The target was a DUF7683 domain-containing protein from an uncultured Campylobacterales bacterium.

Target sequence: MIERYIDLFYKDDEKYNDLIVKQVKLPEVSTKELLEIFNTDDDDPDIIFVYKITVDQILEFKKHIDIDIDIDIDIDIYEYFLSCSSTE

Starting nanobody, numbered sequentially along the chain: QVQLVESGGGLVQAGGSLRLSCAASGSIFSRNMMGWYRQAPGKERELVAAIYTPTGLTYYADSVKGRFTISRDNAKNTVYLQMNSLKPEDTAVYYCAAFDADYQEYYWGQGTQVTVSS

Predicted starting complex, target first:
């Protein structure tokens, strides 16, 4: 099983690039639904790798899922990435 | 100019263990995914295991779960794959890969042969 996250990092902090600010767990969604919203690499069909994403994509995703996820939106402070982990 | 250098491959009997290493030289952006692909002759390349550098989150293909463990040393930009309970089906060229999440670019090693005899 794959769990999906939106990761927040500080935008212009080179020293803190390795330090995640927050990881927001997403509800279960299909790979097809993710492909409709996010730009991913064709060589990664299961969307296992980490992708930089935009606020517009986050807002579109929130409309799609009918579940209100609590994510701090501030493009002056944060950069956003889609990530995952495998579970047992 | 990122260069990935694999080591640790070889010939091993079924049930044995090997540890692969992948050292990255040059600049890799901090938000990266490093991992291992493998390709057997006549087969498509498959993702085996990956680790997300900032968090240590891992991914494993179902065929290797419980047998392989990926780990990293961020100070050395080095990723390891501990392969236990090896099976003949694990025989392949193993490629280290890095994915730069900021630019969506792949970097590939030259590959290291792992051969598991029955």
């Amino acid at each position: 099983m794959i769990e999906r996250y939106i990761d927040l990092f500080y935008k212009d902090d080179e020293k803190y690039n390795d330090l995640i600010v927050k990881q927001v767990k997403l509800p279960e969604v299909s790979t097809k639904e993710l492909l409709e919203i996010f730009n991913t690499d064709d060589d990664d069909p299961d969307i296992i790798f980490v992708y930089k994403i935009t606020v517009d994509q986050i807002l579109e995703f929130k409309k799609h899922i009918d579940i209100d996820i609590d994510i701090d939106i501030d493009i002056d402070i944060y950069e956003y990435f889609l990530s995952c982990s495998s579970t047992e | 100019q990122v260069q990935l250098v694999e080591s640790g491959g070889g010939l091993v009997q079924a049930g044995g263990s090997l540890r692969l290493s992948c050292a990255a030289s040059g600049s890799i952006f901090s938000r990266n995914m490093m991992g291992w692909y493998r390709q057997a002759p006549g087969k498509e390349r498959e993702l085996v295991a990956a680790i997300y550098t900032p968090t240590g989150l891992t991914y494993y293909a179902d065929s290797v779960k419980g047998r392989f463990t990926i780990s990293r040393d961020n100070a050395k930009n080095t990723v390891y794959l501990q392969m236990n309970s090896l099976k003949p089906e694990d025989t392949a060229v193993y490629y280290c890969a890095a994915f730069d999440a900021d630019y969506q670019e792949y970097y590939w090693g030259q590959g290291t042969q792992v051969t598991v005899s029955s």

All structures and effects described here were computed, and none was measured in an experiment.

## Candidate 1

Here's the deal with the Met33Thr, Asp102Tyr and Tyr106Phe variant: it was predicted to bind better, and it became the parent sequence. In the binder's CDR3, Asp102 had sat near target Glu79, where like charges repel. Tyr102 instead hydrogen-bonded to Glu79 and lay against target Lys52 and Phe81, a plausible source of the gain. In CDR1, Thr33 gave up target Ile48, kept Phe49 and hydrogen-bonded to the Val50 backbone. Phe106 retained the tyrosine's contacts and added target Asp44. The three effects could not be separated.

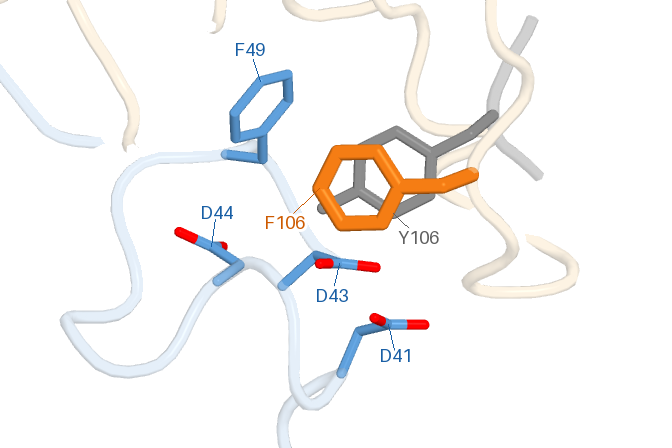
Tyr106Phe is shown with the old side chain in gray, the new one in orange, and target Asp41, Asp43, Asp44 and Phe49 in blue. Dashes in these pictures mark polar contacts in a single prediction; the description keeps to bonds found in a majority of the models.

## Candidate 2

Leu57Asn with Gln104Asn was worth a look, because it improved predicted binding, and both were carried forward. Asn57 in CDR2 rested on target Ser85 just as leucine had. In CDR3, Gln104 had touched target Tyr51 and hydrogen-bonded to the Lys52 backbone, whereas the shorter Asn104 made no consistent contact in this model. The contacts did not explain the gain.

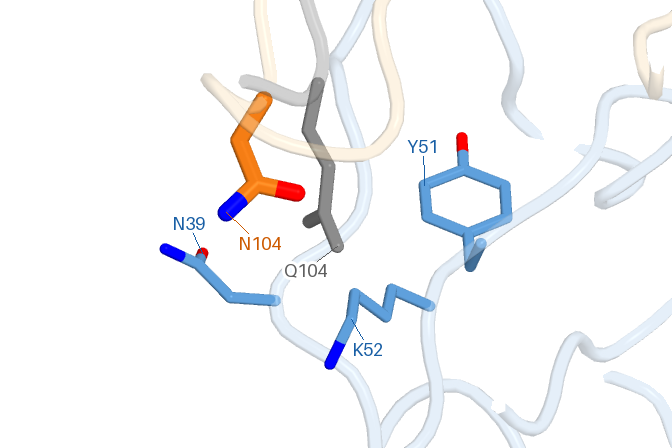
Gln104Asn is shown with target Asn39, Tyr51 and Lys52.

## Candidate 3

With Thr33Met and Pro54Val made, binding was expected to be poorer, so the parent sequence stayed. The restored Met33 reached target Ile48 and Val50 as well as Phe49, and Val54 in CDR2 kept proline's contacts with target Phe9 and Ile20. Binder Arg31, however, moved from target Asn17 toward Asp13. The extra hydrophobic contact brought no net benefit, perhaps because the loops sat differently without the rigid proline or the small threonine.

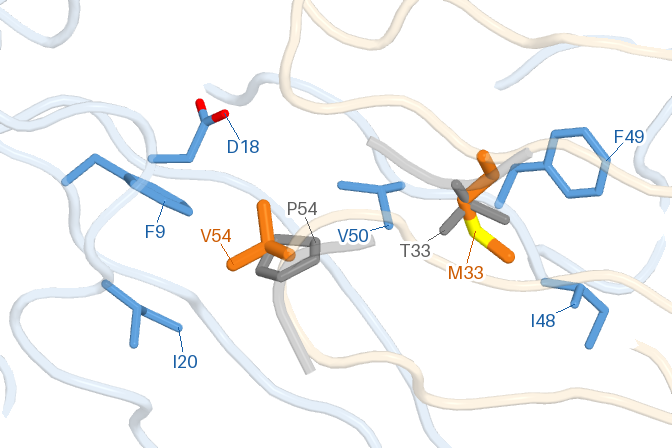
Thr33Met and Pro54Val are shown with target Phe9, Ile20, Ile48, Phe49 and Val50.

## Candidate 4

Once Tyr52Arg and Tyr59Ser were in the sequence, predicted affinity was far lower, and both were dropped. Tyr52 in CDR2 had hydrogen-bonded to target Asp7 while lying against Val50 and Ser83. Despite its positive charge, Arg52 left Asp7 and bonded to the backbone of target Ile48 and Cys84. Ser59 hydrogen-bonded to target Ser86 but lost the ring's contact with Ile48. Binder Arg31 also lost its salt bridge to target Glu79. The new polar contacts apparently could not replace two well-seated rings.

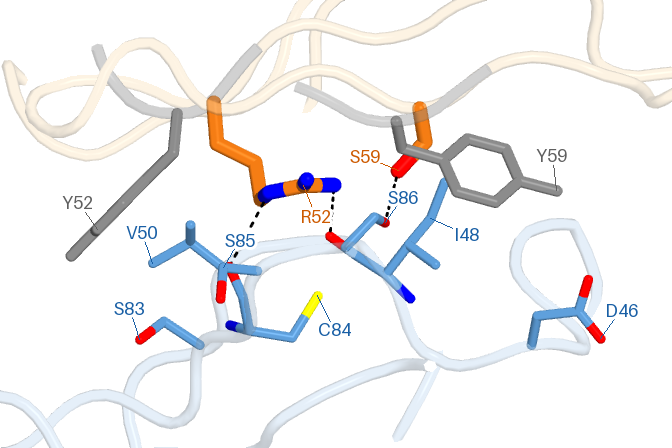
Tyr52Arg and Tyr59Ser are shown with target Ile48, Val50, Ser83, Cys84 and Ser86.

## Candidate 5

The Phe99Gly and Glu105Thr variant was predicted to bind better, and it became the new parent sequence. Phe99 in CDR3 had pressed against target Asp41, Phe49 and Tyr51, while Gly99 only grazed Phe49. Yet binder Thr33 regained its hydrogen bond to the target Val50 backbone, and Ala101 regained contact with Val50, so removing the ring may have let the loops settle closer. Glu105 had made no lasting contact and Thr105 only brushed target Asp41, though shedding a negative charge near an acidic surface could also have helped.

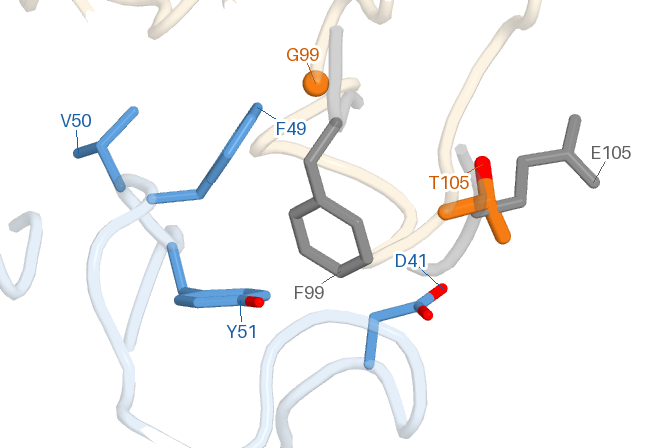
Phe99Gly and Glu105Thr are shown with target Asp41, Phe49, Val50 and Tyr51.

## Candidate 6

Asn32Ser with Ala101Pro didn't appreciably move predicted binding, and the parent sequence was retained. Binder position 32 in CDR1 only skimmed target Val50 with either side chain. Pro101 reproduced alanine's contacts with target Val50, Tyr51 and Phe81, along with its main-chain hydrogen bond to Lys52. Proline has no amide hydrogen but keeps its carbonyl, so a compact ring seemed compatible with this pairing.

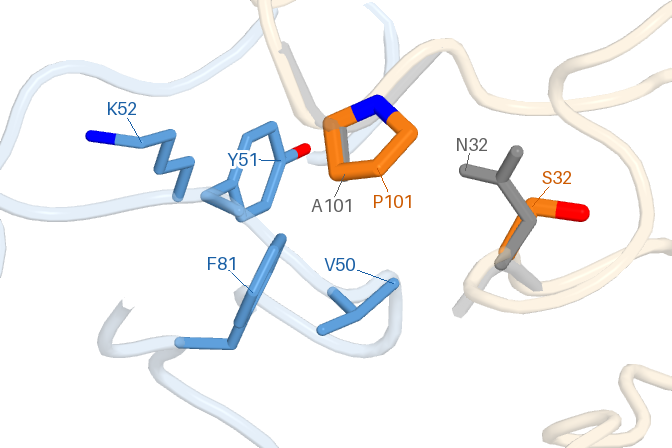
Ala101Pro and Asn32Ser are shown with target Val50, Tyr51, Lys52 and Phe81.

## Candidate 7

With Ala50Val and Ala101Phe made, binding was expected to be much poorer, and neither was kept. Binder Val50 in CDR2 made firmer contact with target Ile48 and Phe49 than alanine had. Phe101 touched the same side chains as Ala101 but lost the main-chain bond to target Lys52, and neighboring Tyr102 came away from target Glu79. The added bulk probably pushed CDR3 out of position.

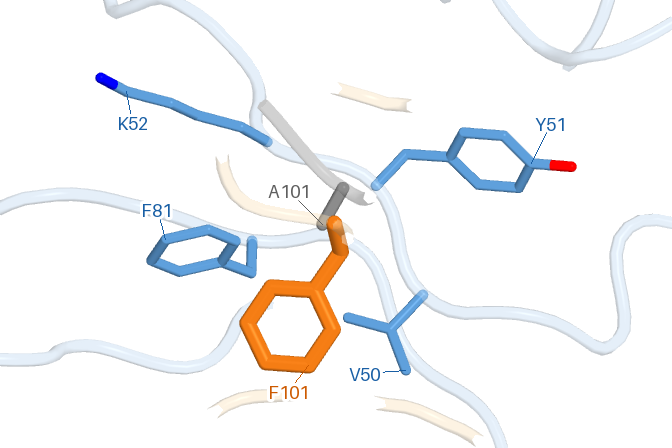
Ala101Phe is shown with target Val50, Tyr51, Lys52 and Phe81.

## Candidate 8

Once Phe29Leu, Tyr52Trp and Tyr102Asn were in, modelled affinity was lower, so the parent sequence stood. Binder position 29 in CDR1 had no stable contact before or after. Trp52 preserved the hydrogen bond to target Asp7 and the contact with Val50, trading Ser83 for Phe9. Asn102 only faintly reached target Lys52, Glu79 and Phe81 and lost the hydrogen bond to Glu79. The vacated ring site was a plausible cause, though not an isolated one.

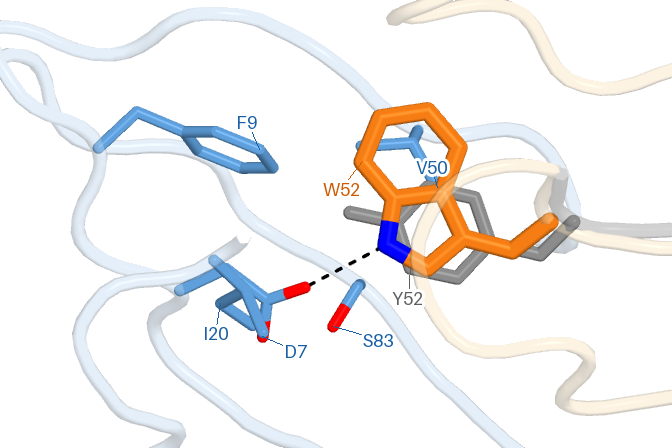
Tyr52Trp is shown with target Asp7, Phe9, Val50 and Ser83.

## Candidate 9

Here's the deal with the Tyr52Phe and Tyr59Phe variant: it was predicted to bind far worse and was discarded. Each mutation removed only a hydroxyl. Phe59 kept target Ile2 and Ile48 and added Ser86. Phe52 lay against target Val50 and Phe9 but lost Ser83 and could not hydrogen-bond to Asp7. That pointed to the Tyr52 hydroxyl as the more important of the two.

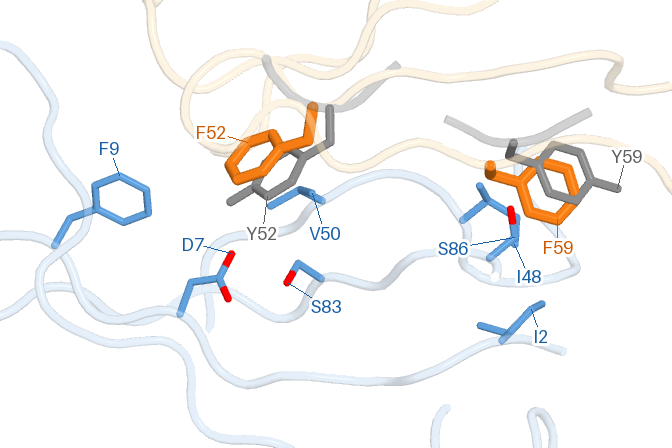
Tyr52Phe and Tyr59Phe are shown with target Ile2, Asp7, Phe9, Ile48, Val50 and Ser83.

## Candidate 10

Ser27Asn with Arg31Trp, both in CDR1, impaired predicted binding and was not carried forward. Neither residue at binder position 27 engaged the target consistently. Arg31 had lain against target Phe9, Asn17 and Phe81, hydrogen-bonded to the backbone of Tyr10 and Asn17, and formed a salt bridge with Glu79. Trp31 kept only the phenylalanine contacts, suggesting that arginine's charged tip mattered alongside its nonpolar stem.

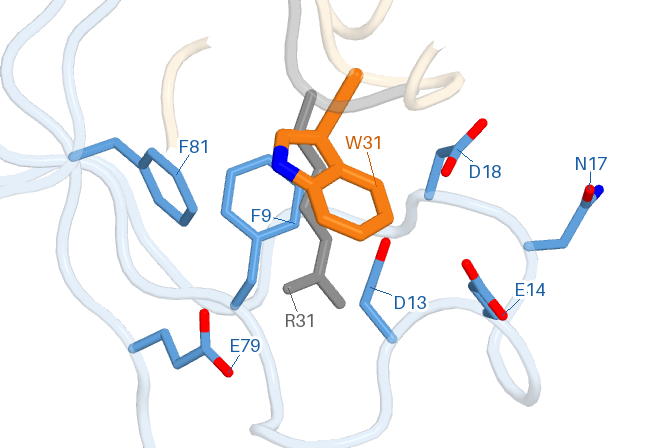
Arg31Trp is shown with target Phe9, Asn17, Glu79 and Phe81.

## Candidate 11

With Arg31Leu and Asn57Lys made, binding was expected to be far poorer, leaving the parent sequence in place. Like tryptophan, Leu31 touched target Phe9 and Phe81 but offered neither the salt bridge nor the backbone hydrogen bonds. Lys57 stayed on target Ser85 and added a hydrogen bond to Gln23. Positive charge there apparently could not make up for its loss at position 31.

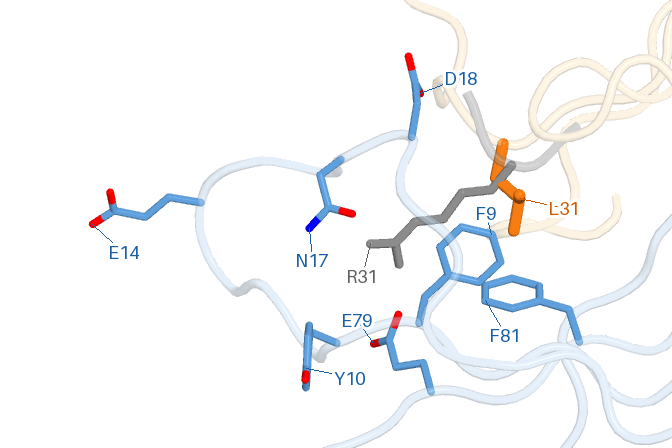
Arg31Leu is shown with target Phe9, Tyr10, Asn17, Glu79 and Phe81.

## Candidate 12

Once Tyr52Phe, Ala97Val and Phe106Tyr were in the sequence, computed affinity fell steeply, and all three were set aside. In CDR3, Val97 made fuller contact with target Phe49, and Tyr106 exchanged target Asp44 for a hydrogen bond to Tyr51. Phe52 again lost target Asp7 and Ser83, keeping only Val50. As the mutation shared with candidate 9, it was the likeliest cause.

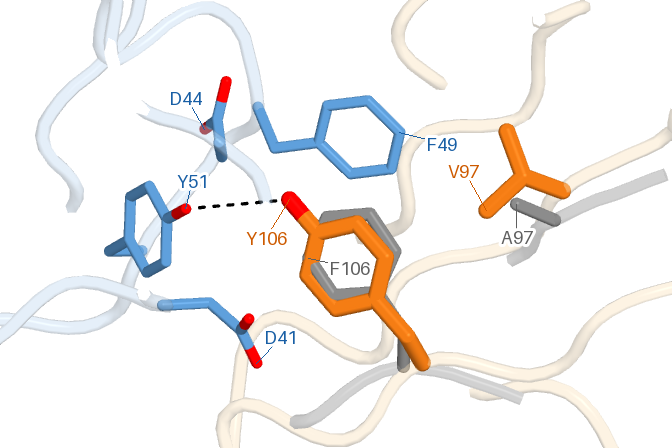
Phe106Tyr and Ala97Val are shown with target Asp41, Asp44, Phe49 and Tyr51.

## Candidate 13

The Asn32Ser, Pro54Gly and Gly99Arg variant was predicted to bind worse, so the parent sequence was unchanged. Ser32 had no persistent contact. Gly54 only grazed target Ile20, where proline had covered Phe9, Asp18 and Ile20. Arg99 reached target Phe49 and Tyr51 and hydrogen-bonded to the Val50 backbone, but binder Ala101 and Arg31 lost their hydrogen bonds to the target backbone. Crowding at 99, the missing proline, or both could have been responsible.

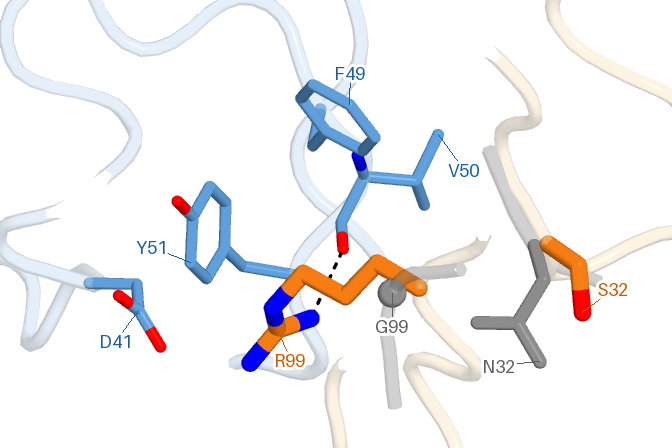
Gly99Arg and Asn32Ser are shown with target Asp41, Phe49, Val50 and Tyr51.

## Candidate 14

Thr33Lys with Tyr102Leu severely impaired predicted binding, and neither was adopted. The complex could not be modelled reliably, so the new contacts were unknown. On chemical grounds, lysine would put a long, charged side chain where Thr33 had fitted against target Phe49 and the Val50 backbone. Leucine could not supply Tyr102's hydrogen bond to target Glu79.

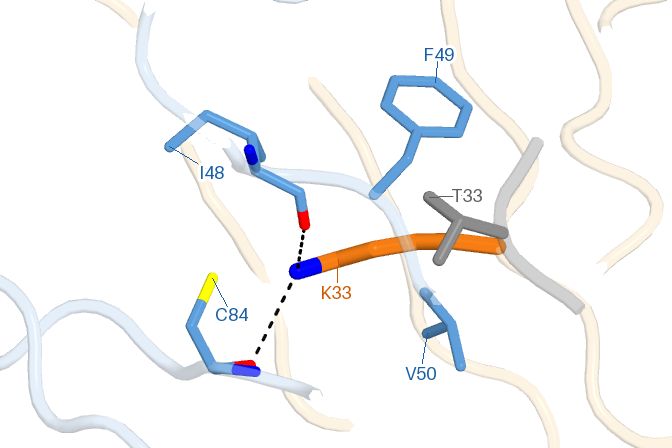
Thr33Lys is shown with target Ile48, Phe49, Val50 and Cys84.

## Candidate 15

With Thr33Ile and Thr53Ala made, binding was expected to be much poorer, and the parent sequence held. Ile33 touched target Phe49 and Val50 but lacked a hydroxyl for the Val50 backbone. Ala53 in CDR2 lost only a faint contact with target Asp18, although neighboring Pro54 also slipped off target Ile20. Together with the methionine and lysine results, this suggested that position 33 suited a small, polar side chain.

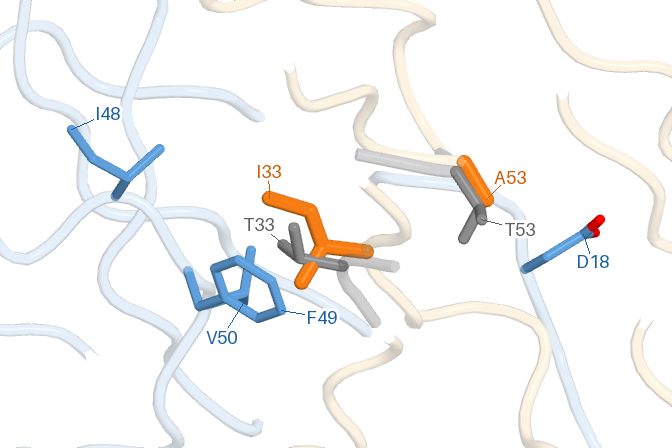
Thr33Ile and Thr53Ala are shown with target Asp18, Ile48, Phe49 and Val50.

## Candidate 16

Once Tyr52Arg and Asn57Asp were in, predicted affinity was far lower, and both were rejected. Arg52 again left target Asp7, bonding to the Ile48 and Cys84 backbone and now to Ser86 too. Asp57 stayed on target Ser85 and gained a hydrogen bond to the Ser86 backbone, but it also added negative charge against an acidic protein. These new bonds seemed a poor exchange for the tyrosine's link to Asp7.

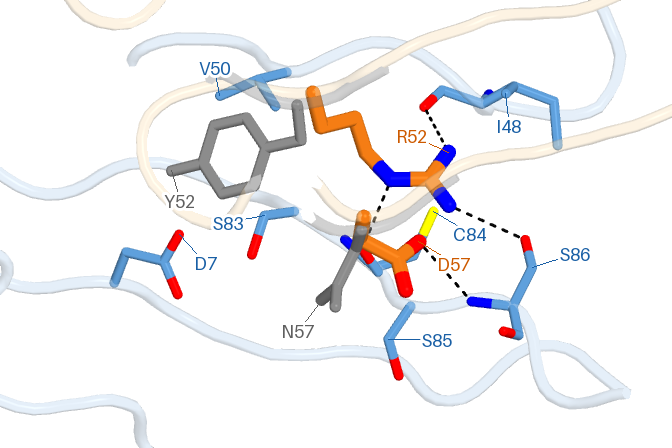
Tyr52Arg and Asn57Asp are shown with target Asp7, Ile48, Val50, Cys84, Ser85 and Ser86.

## The best design

Candidate 5 was the best overall, with a confidently modelled interface and far better predicted binding than the starting nanobody. It carried Met33Thr, Leu57Asn, Phe99Gly, Asp102Tyr, Gln104Asn, Glu105Thr and Tyr106Phe.

Final sequence: QVQLVESGGGLVQAGGSLRLSCAASGSIFSRNTMGWYRQAPGKERELVAAIYTPTGNTYYADSVKGRFTISRDNAKNTVYLQMNSLKPEDTAVYYCAAGDAYYNTFYWGQGTQVTVSS

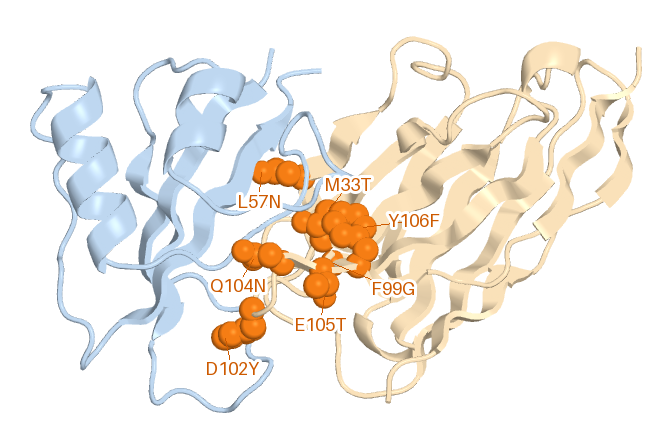
The final complex is shown with the target in pale blue, the binder in pale orange, and side chains that differ from the start as orange spheres.

## What this target wants from a binder

Mutations were always tested in groups, so preferences at single positions remain inferences. The predictions favored three binder side chains that combined packing with a well-placed polar group. Arg31 lay across target Phe9 and Phe81 while reaching Glu79 and nearby backbone. Tyr52 rested on target Val50 and hydrogen-bonded to Asp7, and Tyr102 lay on target Phe81 and hydrogen-bonded to Glu79.

Against the target's stretch from Ile48 to Lys52, the predictions favored small binder residues: threonine at 33, glycine at 99, and alanine or proline at 101. Binder Tyr37, Leu47, Tyr59 and Phe106 supplied the surrounding contact with target Ile48 and Phe49, while Pro54 covered target Phe9 and Ile20.

The predictions argued against hydrophobic replacements for Arg31, losing the Asp7 bond at 52, an acidic or non-aromatic residue at 102, and bulk at 33, 99 or 101. Extra contacts tended not to pay when they displaced the existing hydrogen bonds.